Our target is a protein from Alphaproteobacteria that contains an antitoxin Xre/MbcA/ParS-like toxin-binding domain. The site we are looking at combines a largely nonpolar helical surface with polar and charged residues in the neighbouring loops and helices.

Here is the target sequence: MPLRELTEDGMISPDRLARNLRTTKNEISQTIGIRPESLSRKSRIASVATQTALRHLVEILNAVTPLVGNMVMAYAWFRSEPISGFGGRTPEQIVKDGEFEGLRAHIMRRLEGGYA

And here is our starting design, an 89-residue minibinder: PEGARRKLLRLIEDLERSFDRAEERVDRVMDEIYEEMLRENLDDSVAEELIRVYRREAPRLRARNIFFYYYFLASLYTVLALYEEEKRR

Modelled complex:
């Protein structure tokens, strides 16, 4: 949740994100569907595509944190929880399939329903 | 791989009996599993199998405390990620 802990120079930092999620950059690259070098080389990290993929992940994790506990737990949820409204796909699969906006809307509706 | 699987299953069973200091107990067993995997040079697939076992065997824990269920699951994913990183070195 603390955005400043995830960013460097106005961009999401893969190193900080991996540390905050208690994982590795390689594992994050698999989760968001990009090549590992996109998270290790400064020019690739700065690309619009890489930052968009990182932002999609962070937005989903921040949105569900109140429902599952903290960012680390949210990441485990992201990788594992089948979402019935999406044919049983996990959030990871839904975002990699290009349906980020649909997943975000689903989460927002759940938060509006009053369930924590 | 059978040693790590036994440690995981015993932990799940023990937590169903007593939830005292559950997070500390998970952390300790995860360290033991990680050390066993390193000592025996086990394949990454062992950690992946442990995640599948946990999801199958821990529905009572999920029903009891969903936050803790995800804490435990996250700890297993951390073991897998760190082990994969160490094996690449």

The binder meets the target mainly through its fourth helix, with help from its third. Every structure and binding effect I describe is computed, and none is measured. Each candidate makes one replacement in the best binder so far, which I call the baseline.

We begin with Tyr77Glu, which shows greatly reduced predicted binding. On helix 4, the tyrosine rests against the target's Ala76 and Arg79; with glutamate, no reliable complex emerges. A negative charge near arginine sounds attractive, but apparently it cannot substitute for the ring.

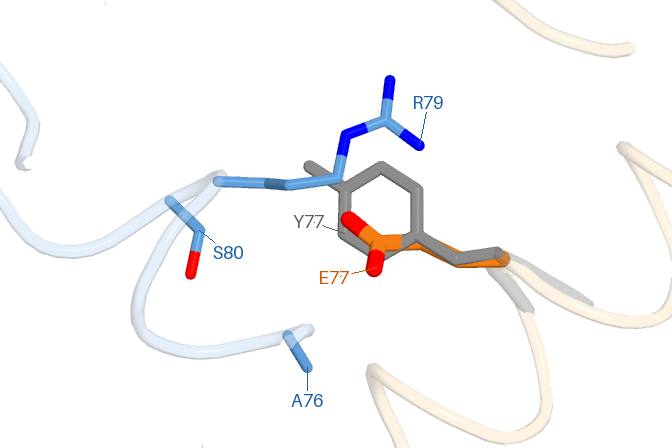
Tyr77Glu is overlaid on the baseline pose, with the old side chain gray, the new one orange, and target residues Ala76, Arg79 and Ser80 blue. Only one of the repeated predictions is pictured each time, with dashes for its possible hydrogen bonds; the discussion ignores those that don't recur across predictions.

With Glu85Gln included, the binder is expected to underperform the baseline. Glu85, late in helix 4, touches the target's Thr24, and the glutamine version cannot be placed with confidence. The two side chains are similar in size, so the charge may matter, though that contact doesn't tell us why.

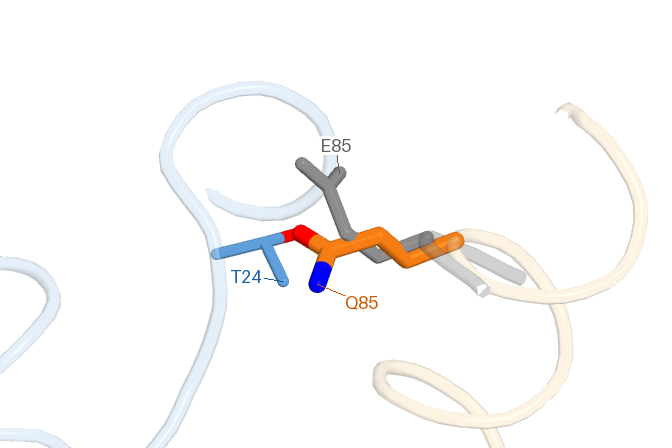
Glu85Gln is shown beside the target's Thr24.

The predicted effect of Leu82Phe is a large improvement. Leucine only grazes the target's Thr24, whereas phenylalanine lies along Arg22, Thr23 and Thr24. The broader ring seems to cover a loop that leucine hardly reaches, reminding us that even polar residues offer surface for packing. This candidate becomes the baseline.

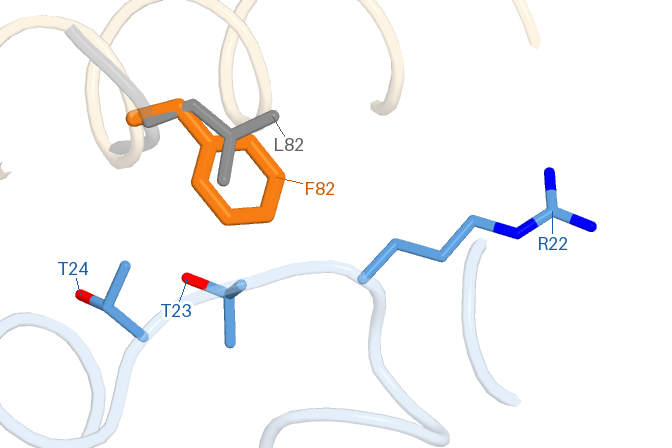
Leu82Phe is shown with target residues Arg22, Thr23 and Thr24.

Next door, Ala81Tyr gives a binder predicted to be far looser than the baseline. The alanine's methyl group sits against the target's Thr23 and Glu27. Tyrosine leaves the binding arrangement uncertain, plausibly because there is no room for a ring.

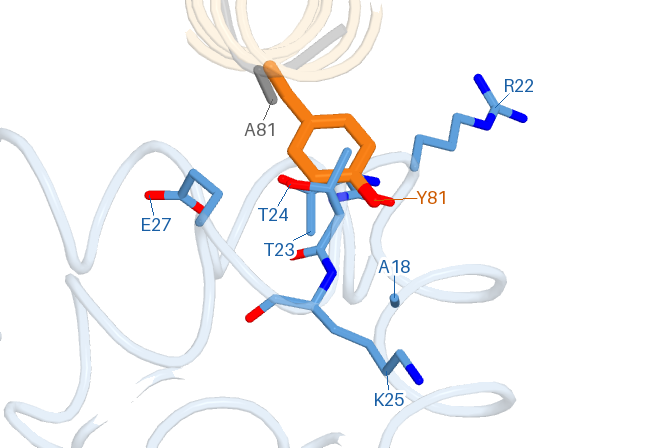
Ala81Tyr is overlaid on the baseline pose near target residues Arg22, Thr23, Thr24 and Glu27.

The Ala81Lys candidate shows much weaker computed binding. Lysine could in principle pair with the target's Glu27, which alanine touches, yet no convincing complex forms. I read this as size outweighing charge.

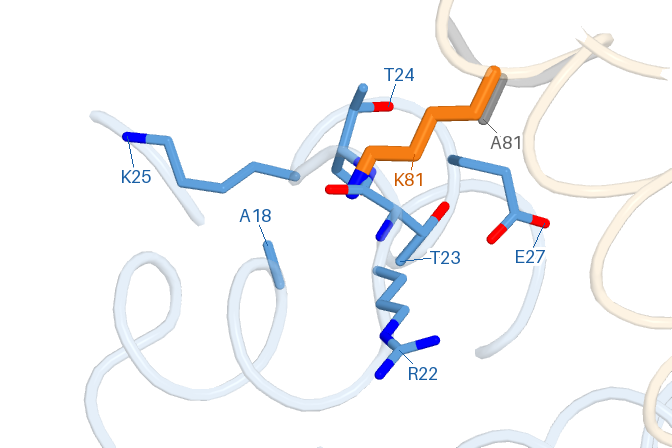
Ala81Lys is overlaid on the baseline pose near target residues Thr23, Thr24, Lys25 and Glu27.

A binder carrying Tyr70Phe is predicted to fall far behind the baseline. Tyr70, on helix 4, nestles among the target's Val68, Met73, Ala76 and Trp77, and hydrogen-bonds to its Glu81. Phenylalanine lacks only the hydroxyl, but the binder no longer has a well-defined placement, which suggests that this hydrogen bond is important.

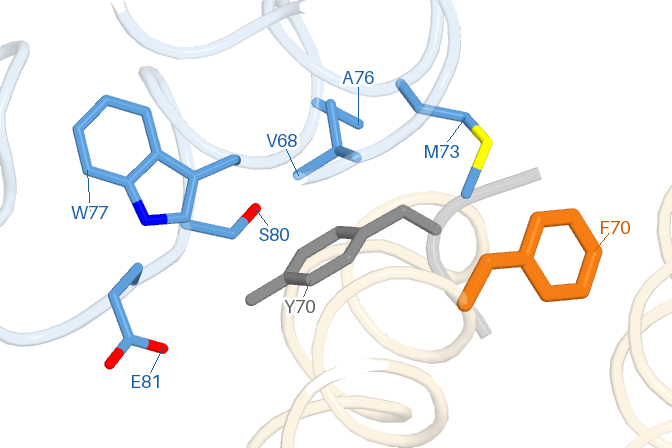
Tyr70Phe is shown among target residues Val68, Met73, Ala76, Trp77 and Glu81.

For Ile66His, the modelled effect is a reduction in binding. Early in helix 4, isoleucine brushes the target's Leu67; histidine brushes both Leu67 and Val68. Such faint contacts explain little, though a polar ring may be a poorer neighbour for these greasy side chains.

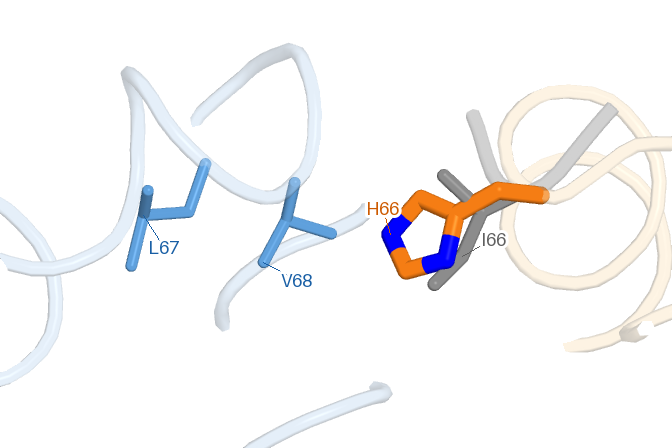
Ile66His is shown beside target residues Leu67 and Val68.

One position along, Phe67Asp is predicted to loosen binding. Phenylalanine leans on the target's Val68 and Gly69, while aspartate merely skims Leu67, Val68 and Met73. Elsewhere, the binder's Arg55 loses its packing against target Ser80. A short, charged group probably suits this nonpolar patch badly, and the effect appears to spread to helix 3.

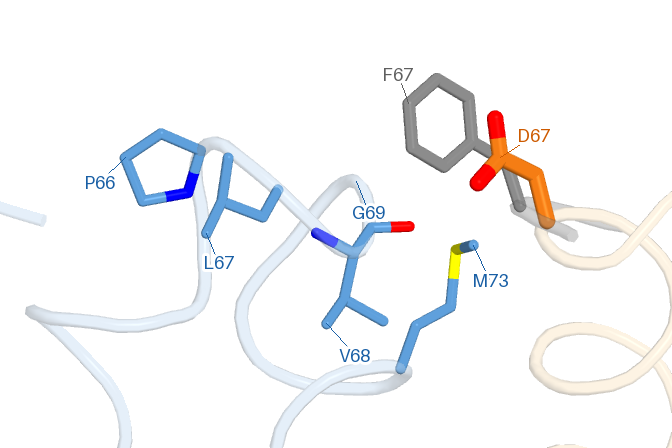
Phe67Asp is shown with target residues Leu67, Val68, Gly69 and Met73.

The Ala74Phe candidate shows a steep drop in predicted binding. Ala74, midway along helix 4, meets the target's Val72, and with phenylalanine there is no dependable fit. Both residues are nonpolar, so the likely trouble is bulk where the helices approach closely.

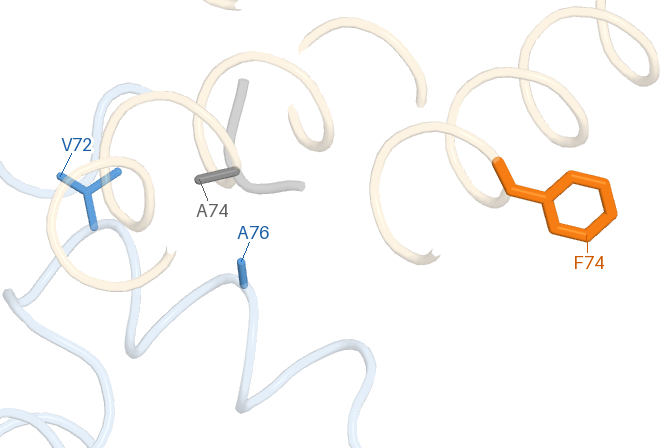
Ala74Phe is overlaid on the baseline pose beside target residues Val72 and Ala76.

With Leu73Met in place, we expect much poorer binding than the baseline's. Leucine contacts the target's Ala76, while the methionine version finds no clear position on the target. Perhaps the branched leucine supplies a shape that the more flexible methionine cannot hold.

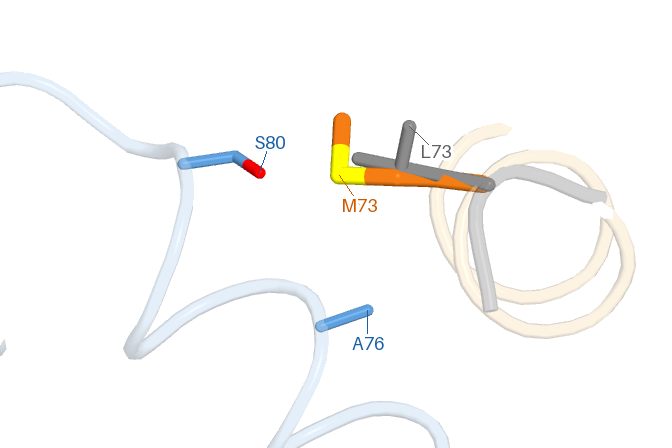
Leu73Met is shown with target residues Ala76 and Ser80.

Over on helix 3, the computed effect of Arg62Lys is an improvement. Arginine forms a salt bridge with the target's Glu81, and so does lysine, so the contacts don't explain the gain. Lysine's smaller charged tip might fit more easily near the binder's Tyr70, which shares that partner. We carry Lys62 forward alongside Phe82.

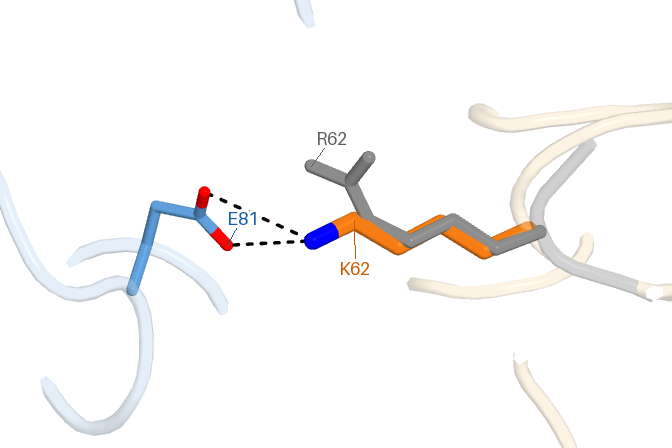
Arg62Lys is shown beside the target's Glu81.

Now take Tyr77Arg: the prediction is a far looser binder. We give up the ring that lies against the target's Ala76 and Arg79, and get no trustworthy complex. Repulsion from Arg79 could contribute, but since glutamate also fares badly here, lost aromatic packing is the simpler explanation.

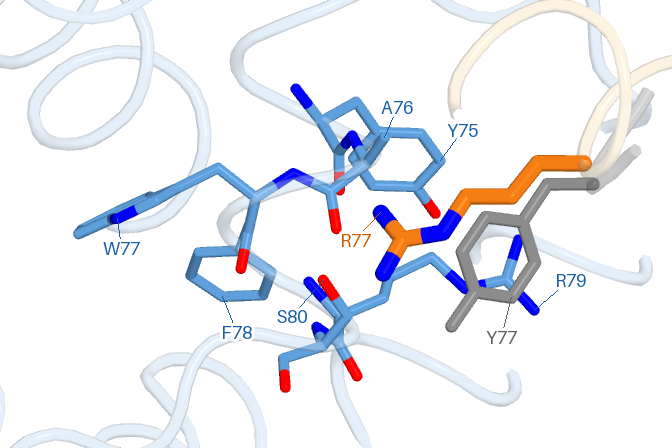
Tyr77Arg is overlaid on the baseline pose near target residues Ala76, Arg79 and Ser80.

The Phe82Tyr candidate shows essentially unchanged predicted binding. Either ring covers the target's Arg22, Thr23 and Thr24, so the aromatic surface seems to do the work, with the hydroxyl simply tolerated. The baseline keeps phenylalanine.

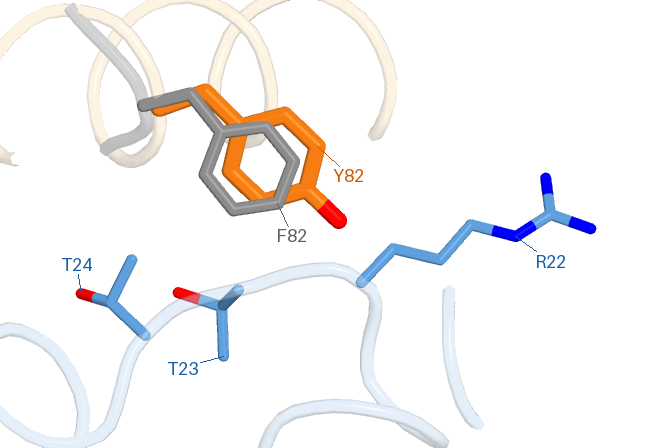
Phe82Tyr is shown with target residues Arg22, Thr23 and Thr24.

When Tyr70His is included, the binder is expected to trail the baseline by a wide margin. Its placement becomes uncertain, although histidine is aromatic and can form hydrogen bonds. The smaller ring presumably cannot both fill the space by the target's Met73 and Trp77 and reach its Glu81, as tyrosine does.

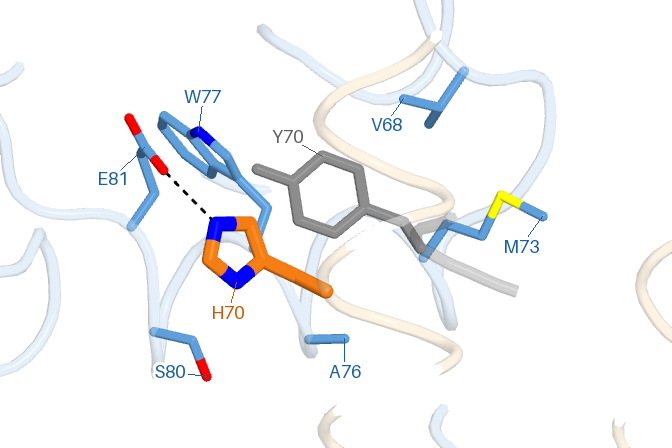
Tyr70His is shown among target residues Val68, Met73, Ala76, Trp77 and Glu81.

Judged against the baseline, Ala81Arg brings a large reduction in modelled binding. Where alanine tucks against the target's Thr23 and Glu27, arginine yields no credible arrangement. Tyrosine, lysine and arginine differ chemically, but all are much larger than alanine, which points to crowding.

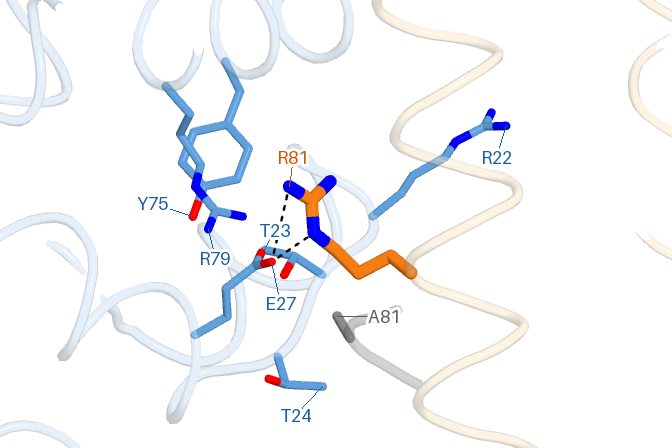
Ala81Arg is shown with target residues Thr23, Glu27, Tyr75 and Arg79.

For Glu84Arg, the prediction is a tighter binder than the baseline. Glu84, late in helix 4, has no lasting contact with the target, whereas arginine makes a salt bridge to the target's Glu27. It also comes near the positive charge of target Arg79, but the attraction appears to outweigh that cost. Arg84 joins the baseline.

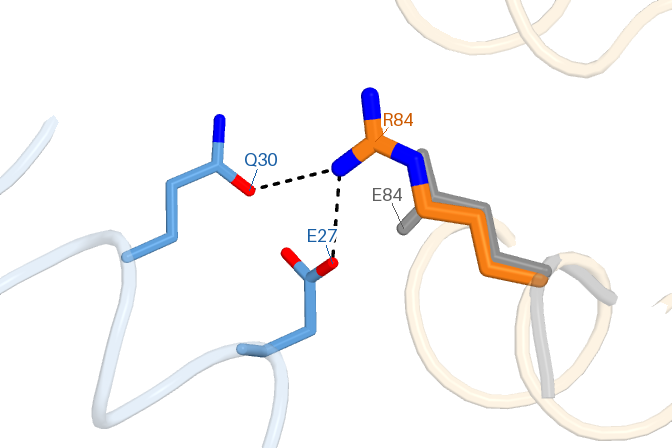
Glu84Arg is shown with target residues Glu27 and Gln30.

The Tyr70Arg candidate shows sharply reduced binding in the prediction. Arginine might pair with the target's Glu81, but no well-supported complex results, perhaps because it cannot reproduce the ring's fit against target Val68, Met73, Ala76 and Trp77. Taken with phenylalanine and histidine, this suggests the position needs both tyrosine's ring and its hydroxyl.

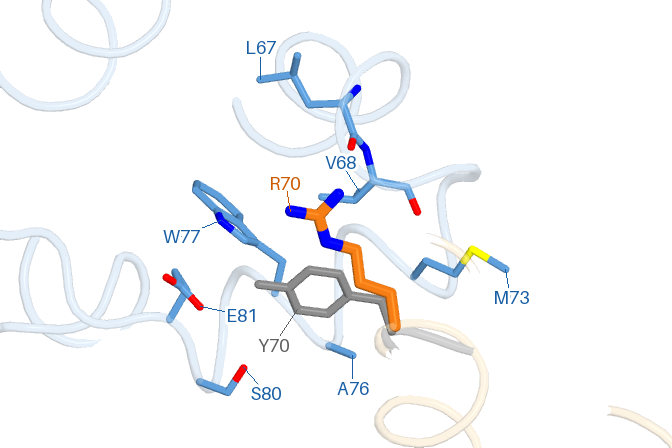
Tyr70Arg is overlaid on the baseline pose among target residues Val68, Met73, Ala76, Trp77 and Glu81.

So the best design in this series combines Leu82Phe, Arg62Lys and Glu84Arg. It is predicted to bind far better than the starting design, and its interface is modelled with confidence.

Here is its sequence: PEGARRKLLRLIEDLERSFDRAEERVDRVMDEIYEEMLRENLDDSVAEELIRVYRREAPRLKARNIFFYYYFLASLYTVLAFYREEKRR

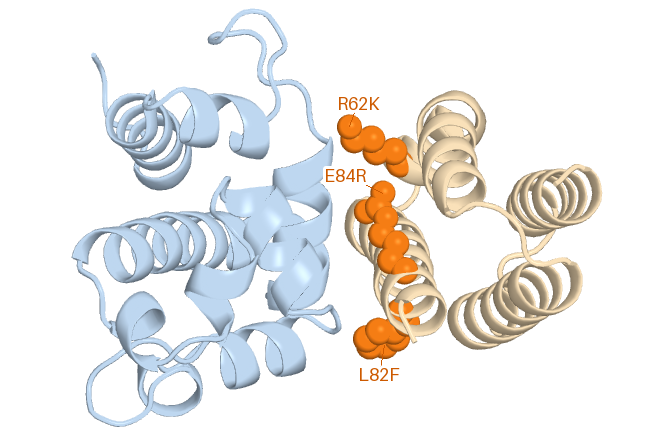
The whole final complex shows the target in pale blue and the binder in pale orange, with side chains that differ from the start as orange spheres.

What, then, does this target want? The predictions favor a helix that lays large side chains across its nonpolar surface: the binder's Phe67, Leu73 and Tyr77, together with Tyr70, whose hydroxyl reaches target Glu81. They also favor an aromatic ring at binder position 82, either phenylalanine or tyrosine, against the target loop from Arg22 to Thr24. Between these residues, binder positions 74 and 81 do best as small alanines.

Around that core, the predictions favor lysine at binder position 62 facing target Glu81, arginine at 84 facing target Glu27, glutamate over glutamine at 85, and isoleucine over histidine at 66. They warn us against adding bulk at the alanines, trading interface rings for charged groups, and assuming that a mild-looking replacement, such as Tyr70Phe or Leu73Met, will be harmless.